Engineer: The target is a bacterial TfoX N-terminal domain-containing protein: MAYSEDIATHIRQALAHLPDVEEKKMFGGLAFMVNNKMCMTANANRMMCRIDPALHEEALQREGCTTVVMKGREYRGYVYIHADSLKTPADFDYWVSLAVDFNEKIKDA

The starting nanobody, numbered sequentially along its chain, is: QVQLVESGGGLVQAGGSLRLSCAASGSISDAEAVGWYRQAPGKQRELVAAINIFFPSEYADSVKGRFTLSRDNAKNTVYLQMNSLKPEDTAVYYCNVILENNYWGQGTQVTVSS

Backbone model:
């Protein structure tokens, strides 16, 4: 299975109140597009959140949070949260709120 | 706003090759994802090949070894080289690029005759 159905179900439920959500299957994961912009993904053992870049360093202080890196390039404002750090609804809610808040901030950009 | 224009589709005999191109009206070097999807009549759109910052580059199992995804950032173009084409590859092929928004092309028809 290319992504955690548990993570995907939680994200889906957390975003259910929003009017403009599209799920987009990608290899290795499931992307949640909100307002036609990347918002969150469910991966095999972690979740990706797109957050305000100004909060990036603060976010990295939380357990299980790392920067998205691809081919040696760091992506500021994009973080992974390992599944082991998503044990309770409160853990999920924190990251969901950051992702949704940023999406709302940039939705008309 | 970015526009995506696919080209290179057409009718080809089974075993033949086609190269699809997707020209973007703006820079794709910072894209979160680039790739190709396809949709056959009566079926759901399916991912064919993609490169993105969140997941490794991957191909659908049905096209592995036959299709090659590439990009030329200087030309803002994404390519799909399709070799050893089969009738089941017949579909409309859509370019997808995720930048500040999720952009789709209009699609290009690929028809593979047996």
């Amino acid at each position: 299975m290319a992504y955690s159905e548990d993570i995907a179900t939680h994200i889906r439920q957390a975003l259910a109140h929003l009017p403009d959500v599209e799920e987009k299957k990608m290899f290795g994961g499931l992307a949640f597009m909100v307002n036609n912009k990347m918002c969150m993904t469910a991966n095999a053992n972690r979740m990706m959140c797109r957050i305000d870049p100004a909060l990036h360093e603060e976010a990295l202080q939380r357990e299980g949070c790392t920067t998205v890196v691809m081919k040696g390039r760091e992506y500021r404002g994009y973080v992974y949260i390992h599944a082991d750090s998503l044990k309770t609804p409160a853990d999920f809610d924190y990251w969901v709120s950051l992702a949704v808040d940023f999406n709302e901030k940039i939705k008309d950009a | 706003q970015v526009q995506l224009v696919e080209s290179g589709g057409g009718l080809v005999q089974a075993g033949g090759s086609l190269r699809l191109s997707c020209a973007a009206s703006g820079s794709i070097s910072d894209a979160e994802a680039v790739g190709w999807y396809r949709q056959a009549p009566g079926k759901q759109r399916e991912l064919v090949a993609a490169i993105n910052i969140f997941f490794p580059s991957e191909y659908a199992d049905s096209v592995k070894g036959r299709f090659t995804l590439s990009r030329d950032n200087a030309k803002n173009t994404v390519y799909l080289q399709m070799n050893s084409l089969k009738p089941e590859d017949t579909a409309v092929y859509y370019c997808n690029v995720i930048l500040e928004n999720n952009y789709w092309g209009q699609g290009t028809q690929v028809t593979v005759s047996s």

Analyst: All structures and binding changes here come from computer predictions, not measurements.

Engineer: Binder Ile53, in CDR2, rests against target Tyr75 and Tyr78. Could p.Ile53Lys give a tighter hold?

Analyst: No, a far looser hold is predicted, with no reliable placement of the binder. Those aromatic rings probably suit a hydrocarbon partner better than a charged one. The starting design remains the baseline.

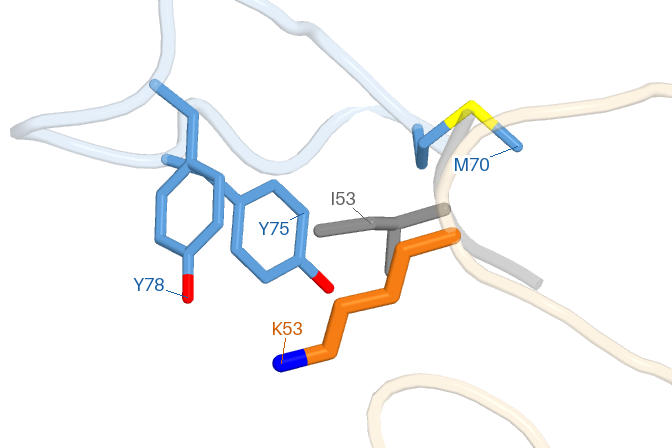
Binder p.Ile53Lys beside target Met70, Tyr75 and Tyr78, with the old side chain gray, the new one orange and the target's residues blue. In every panel, a dashed line is a polar contact in that particular model; the description keeps to bonds found in a majority of the models.

Engineer: In CDR2, Phe55 covers target Met26 through Gly29, Thr41 and Asn43. In CDR3, the Glu100 backbone and Asn101 hydrogen-bond to target Lys37. How do p.Phe55Gln, p.Glu100Asp and p.Asn101Gly together change affinity?

Analyst: They probably raise it, and this mutant becomes the baseline. Gln55 touches only target Phe27, Asp100 keeps the backbone bond, and Gly101 grazes target Asn36. Binder Phe54 leaves target Met38 and takes up much of Phe55's former patch. That rearrangement may help, but this mutant cannot separate the swaps' contributions.

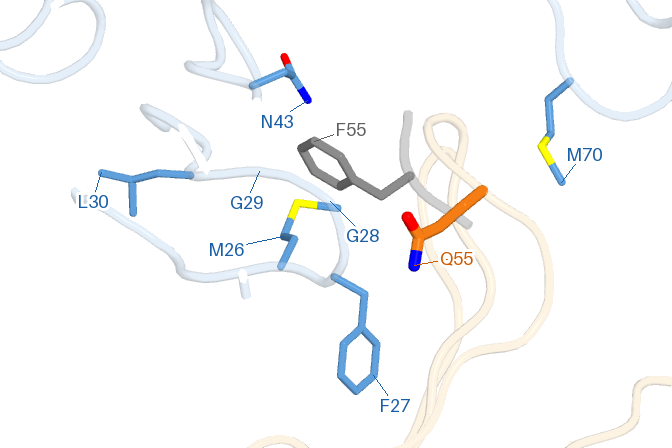
Binder p.Phe55Gln near target Met26, Phe27, Gly28 and Asn43.

Engineer: Binder Phe54 now lies against target Met26, Gly28, Thr41, Asn43 and Tyr80. Does p.Phe54Leu compromise recognition?

Analyst: Yes, predicted recognition suffers. Leucine reaches most of the same residues, trading target Asn43 for Met48, while binder Pro56 loses target Met70. A smaller, branched side chain probably fills this site less well than a flat ring.

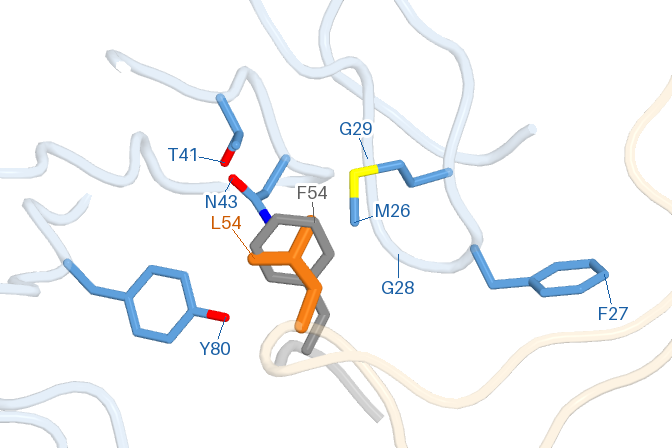
Binder p.Phe54Leu among target Met26, Gly28, Thr41, Asn43 and Tyr80.

Engineer: Besides Phe54 in that site, CDR2's Ile51 brushes target Lys71, and CDR3's Ile98 meets target Lys24, Met26, Met33 and Met38. Could p.Ile51Tyr, p.Phe54Val and p.Ile98Phe tighten the hold?

Analyst: No, the modelled hold is far looser, and the binding arrangement is uncertain. Valine may underfill its site, or the added rings may crowd theirs. No single swap can be blamed.

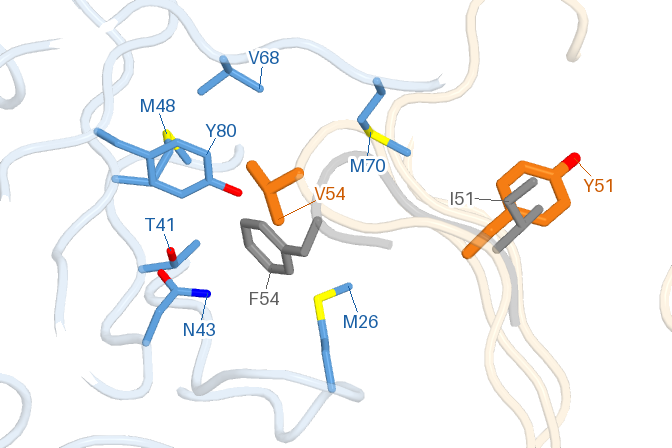
Binder p.Phe54Val and p.Ile51Tyr near target Met26, Thr41, Met70 and Tyr80.

Engineer: Asn52, in CDR2, touches target Met26 and hydrogen-bonds to the backbone of target Phe27. How does p.Asn52Tyr change affinity?

Analyst: It probably lowers it sharply, and no dependable complex emerges. A short amide can bond to backbone at close range, whereas tyrosine is likely too bulky and carries its polar group too far out.

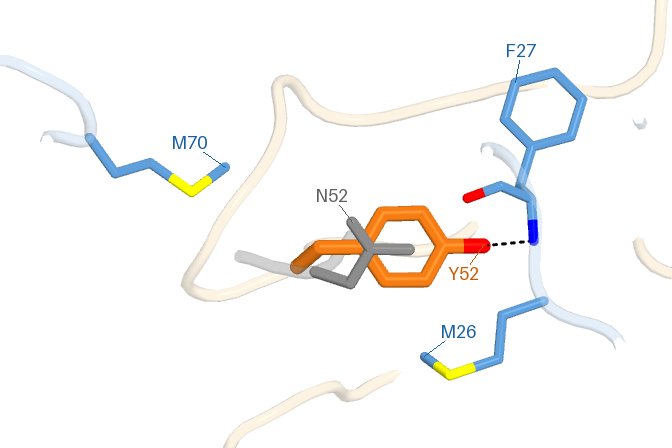
Binder p.Asn52Tyr beside target Met26, Phe27 and Met70.

Engineer: In CDR3, Asn96 hydrogen-bonds to target Lys24, and Asn102 pairs backbones with target Asn36. Phe54 still occupies the site by target Tyr80. Do p.Phe54Met, p.Asn96Phe and p.Asn102Ser compromise recognition?

Analyst: No, predicted recognition is about the same, so the baseline stays. Met54 meets target Phe27, Met48 and Tyr80. Phe96 trades the Lys24 bond for contact with target Met26, and Ser102 bonds more extensively to Asn36. Gains and losses may cancel, so methionine is not necessarily harmless alone.

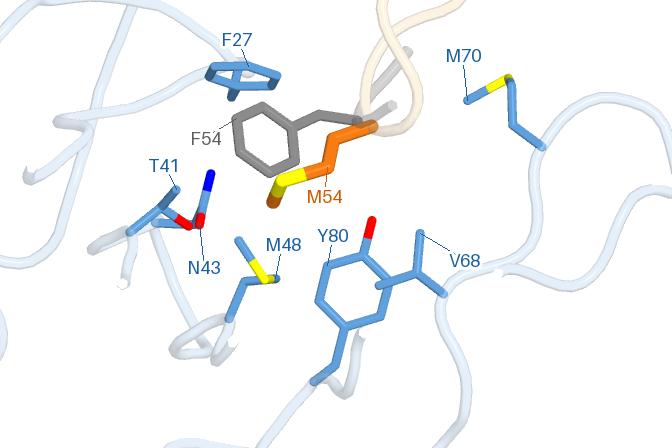
Binder p.Phe54Met near target Phe27, Met48 and Tyr80.

Engineer: Could p.Phe54Ser, replacing the ring that spans target Met26 to Tyr80, give a tighter hold?

Analyst: No, a much looser hold is expected, and the binder cannot be positioned with confidence. Serine is tiny and polar, so it probably leaves the site empty. Alongside the leucine result, this suggests that position 54 needs hydrophobic bulk.

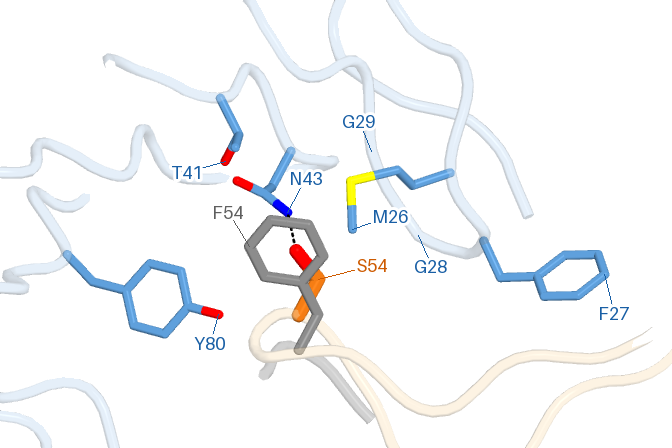
Binder p.Phe54Ser among target Met26, Gly28, Thr41, Asn43 and Tyr80.

Engineer: In the baseline, binder Ile53 contacts target Met48, Tyr75 and Tyr78. How does p.Ile53Thr change affinity?

Analyst: It probably lowers it greatly, leaving no trustworthy pose. Threonine keeps isoleucine's branching but is shorter and has a hydroxyl. As with lysine, the likely problem is a polar group where the target offers largely nonpolar surface.

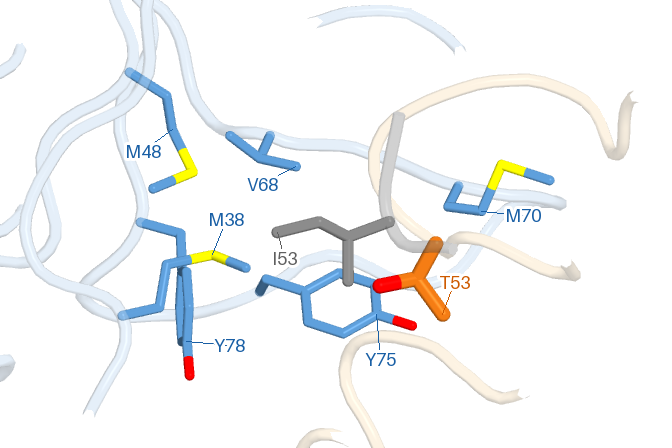
Binder p.Ile53Thr laid onto the earlier design's pose, near target Met48, Tyr75 and Tyr78.

Engineer: Ala33, in CDR1, only just reaches target Met26. Does p.Ala33Leu compromise recognition?

Analyst: No, predicted recognition improves, and this mutant is the new baseline. Leu33 sits properly against Met26, although binder Ile98 lets go of target Met26 and Met38. The longer side chain probably fills a gap beside the methionine and buries more hydrophobic surface.

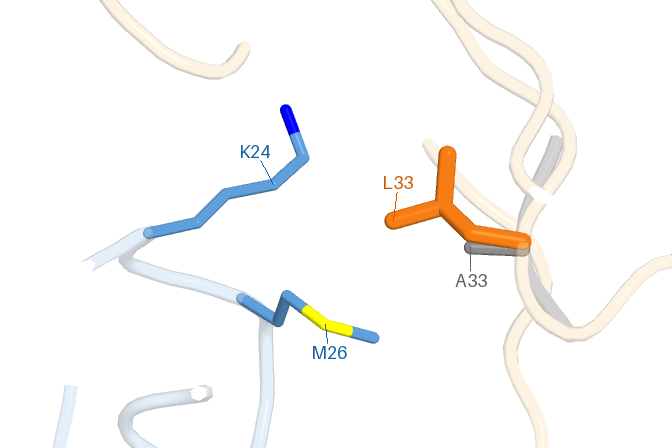
Binder p.Ala33Leu beside target Lys24 and Met26.

Engineer: Binder Asn102 contacts target Asn36 through its backbone. Could p.Asn102Asp give a tighter hold?

Analyst: Yes, a tighter hold is predicted, and the swap joins the baseline. Asp102 keeps the backbone pairing and forms a salt bridge with target Lys24, while framework Tyr37 loses its hydrogen bond to that lysine. Aspartate has nearly asparagine's shape, so it likely adds a complementary charge with little disturbance.

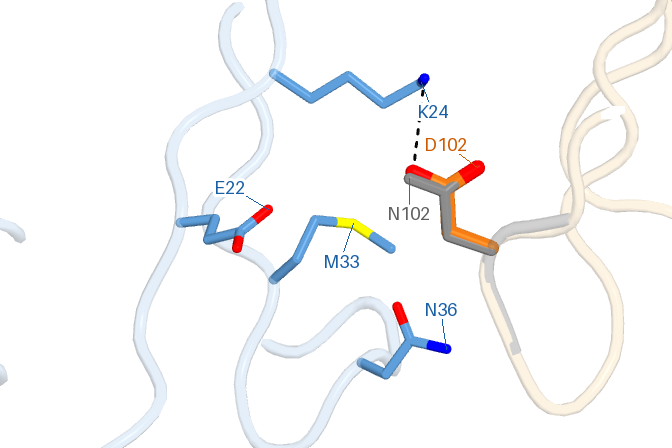
Binder p.Asn102Asp near target Lys24, Met33 and Asn36.

Engineer: The backbone of Ser29, in CDR1, hydrogen-bonds to target Arg73. How does p.Ser29Ala change affinity?

Analyst: It probably leaves it unchanged, so the baseline keeps serine. Alanine makes the same backbone bond, which suggests that the hydroxyl contributes little.

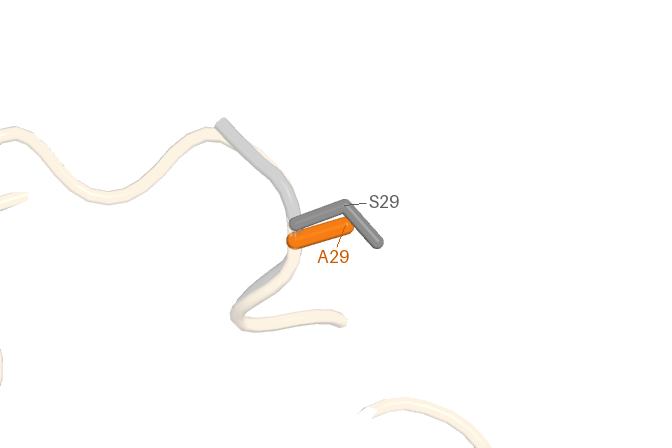
Binder p.Ser29Ala, with no target residue close enough to draw.

Engineer: Ser57, in CDR2, has no lasting contact with the target. Does p.Ser57Thr compromise recognition?

Analyst: No, modelled recognition is essentially unaffected, and the swap is not kept. Thr57 also stays clear of the target, so its extra methyl probably has nothing to grip. Binder Ile51 gains contact with target Lys71, without evident benefit.

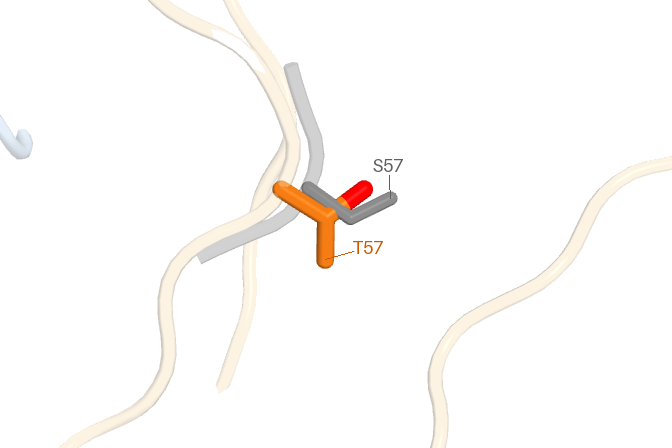
Binder p.Ser57Thr, with no target residue near enough to show.

Engineer: Binder Ser29 bonds to target Arg73, Ile53 lies against target Tyr75 and Tyr78, and Gln55 touches target Phe27. Could p.Ser29Val, p.Ile53Val and p.Gln55Asp tighten the hold?

Analyst: No, the predicted hold is far looser. Val29 merely skims Arg73, Val53 loses Tyr78, and Asp55 meets Phe27 and Gly28. Binder Phe54 slips from target Gly28, Asn43 and Tyr80 toward Met38 and Met48. Shortening residue 53 would fit its earlier sensitivity, but either other swap could contribute.

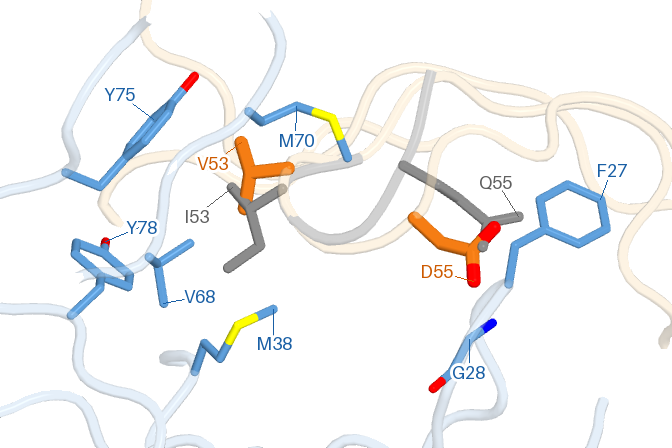
Binder p.Ile53Val and p.Gln55Asp near target Phe27, Gly28, Tyr75 and Tyr78.

Engineer: Binder Gln55 leans on target Phe27. How does p.Gln55Phe, restoring the starting residue, change affinity?

Analyst: It probably lowers it. Phe55 reaches target Met26, Gly28, Gly29 and Asn43, but binder Phe54 gives up Met26 for Met38 and Met48, and binder Asn52 loses its bond to the Phe27 backbone. The neighboring rings seem to compete for one patch. This supports a role for glutamine in the earlier combined gain.

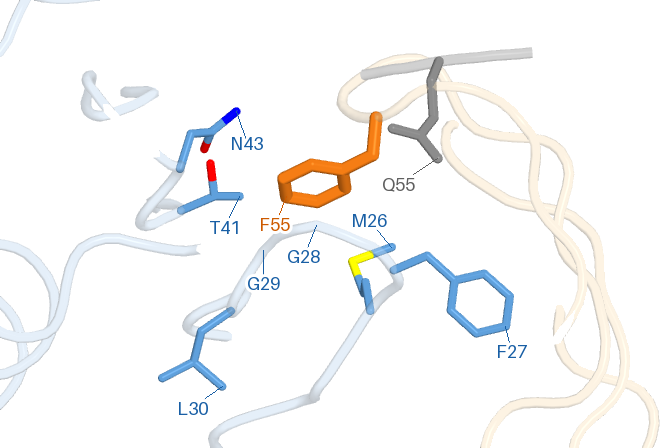
Binder p.Gln55Phe near target Met26, Phe27, Gly28, Gly29 and Asn43.

Engineer: Binder Phe54 sits between target Met26 and Tyr80, Gln55 meets target Phe27, and the Asp100 backbone bonds to target Lys37. Do p.Phe54Val, p.Gln55Tyr and p.Asp100Glu compromise recognition?

Analyst: Yes, predicted recognition is badly compromised, and the binder shifts. Val54 meets target Met38 and Tyr78, Tyr55 touches Gly28 and Met70 and bonds to Asn43, and the Glu100 backbone bonds to Asn36. CDR1 loses its links to target Arg73 and its hydrogen bond to Tyr78. A small residue at 54 and a ring at 55 are both plausible causes, though neither is isolated here.

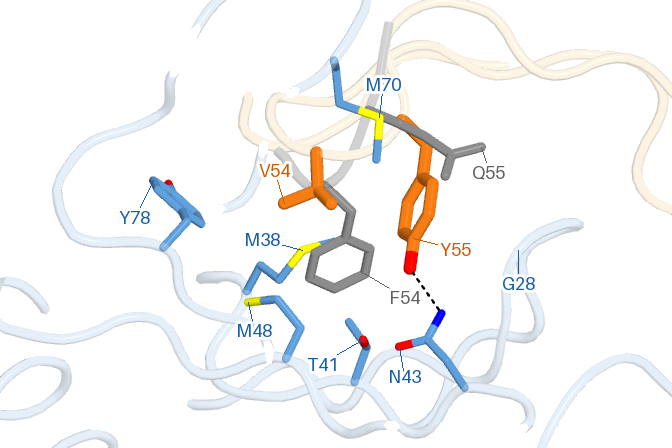
Binder p.Phe54Val and p.Gln55Tyr near target Gly28, Met38, Asn43 and Tyr78, with the old binder laid onto the new pose.

Engineer: Pro56, in CDR2, nestles against target Met70 and Lys71. Could p.Pro56Tyr give a tighter hold?

Analyst: No, the computed hold is much looser. Tyrosine touches the same residues, but the binder moves, breaking the Ser29 hydrogen bond and Asp30 salt bridge to target Arg73. Proline's compact, rigid ring may set the loop's shape, or tyrosine may simply need too much room.

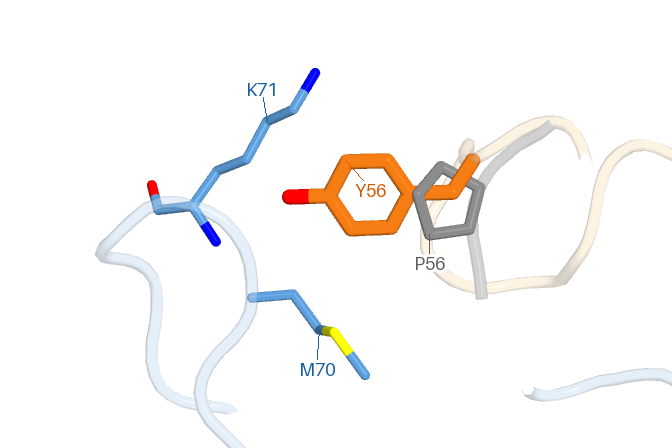
Binder p.Pro56Tyr beside target Met70 and Lys71, with the old binder laid onto the new pose.

Engineer: Binder Ser29 holds target Arg73 by a backbone bond. How does p.Ser29Tyr change affinity?

Analyst: It probably leaves it about the same, so serine stays. Tyr29 keeps the bond and lies against Arg73, to no clear advantage. With alanine also tolerated, the backbone seems to matter more here than side-chain size.

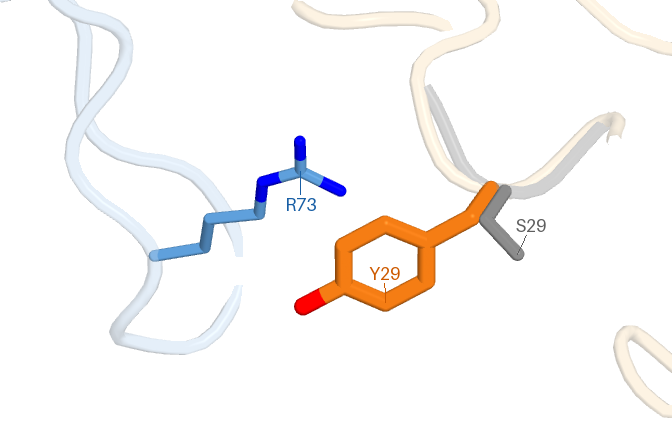
Binder p.Ser29Tyr beside target Arg73.

Engineer: Which design comes out best overall?

Analyst: The baseline carrying p.Ala33Leu, p.Phe55Gln, p.Glu100Asp, p.Asn101Gly and p.Asn102Asp. It is predicted to bind far better than the start, with a confidently modelled interface. Its sequence is: QVQLVESGGGLVQAGGSLRLSCAASGSISDAELVGWYRQAPGKQRELVAAINIFQPSEYADSVKGRFTLSRDNAKNTVYLQMNSLKPEDTAVYYCNVILDGDYWGQGTQVTVSS

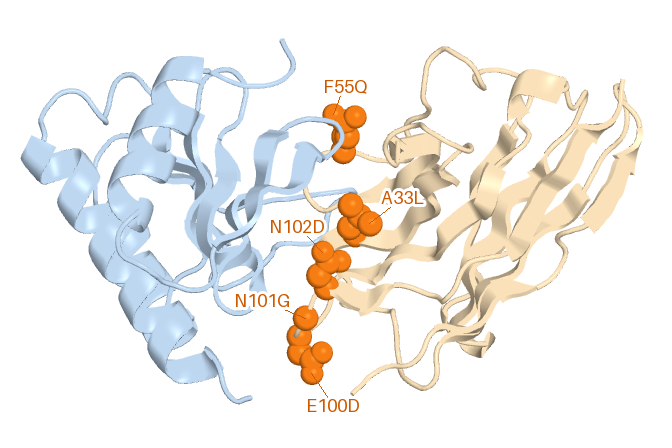
The whole final complex, with the target pale blue, the binder pale orange and the side chains that differ from the start as orange spheres.

Engineer: What does this target want from a binder?

Analyst: The predictions favor a closely fitted CDR2. That means a short amide at 52 for the target's Phe27 backbone, isoleucine at 53 against target Tyr75 and Tyr78, phenylalanine at 54 between target Met26 and Tyr80, and proline at 56 by target Met70. Glutamine at 55 appears to leave that phenylalanine room.

Outside CDR2, they favor leucine at 33 against target Met26 and aspartate at 102 for target Lys24. Binder Asp30 and Glu32 also form salt bridges with target Arg73 and Arg50 respectively, though neither is varied here. Positions 29 and 57 offer no predicted gain from the single swaps tried.

The changes to avoid are polar or charged residues at 53, smaller ones at 54, and aromatic rings at 52, 55 or 56. Extra contacts seem to help only when the neighboring residues keep their fit.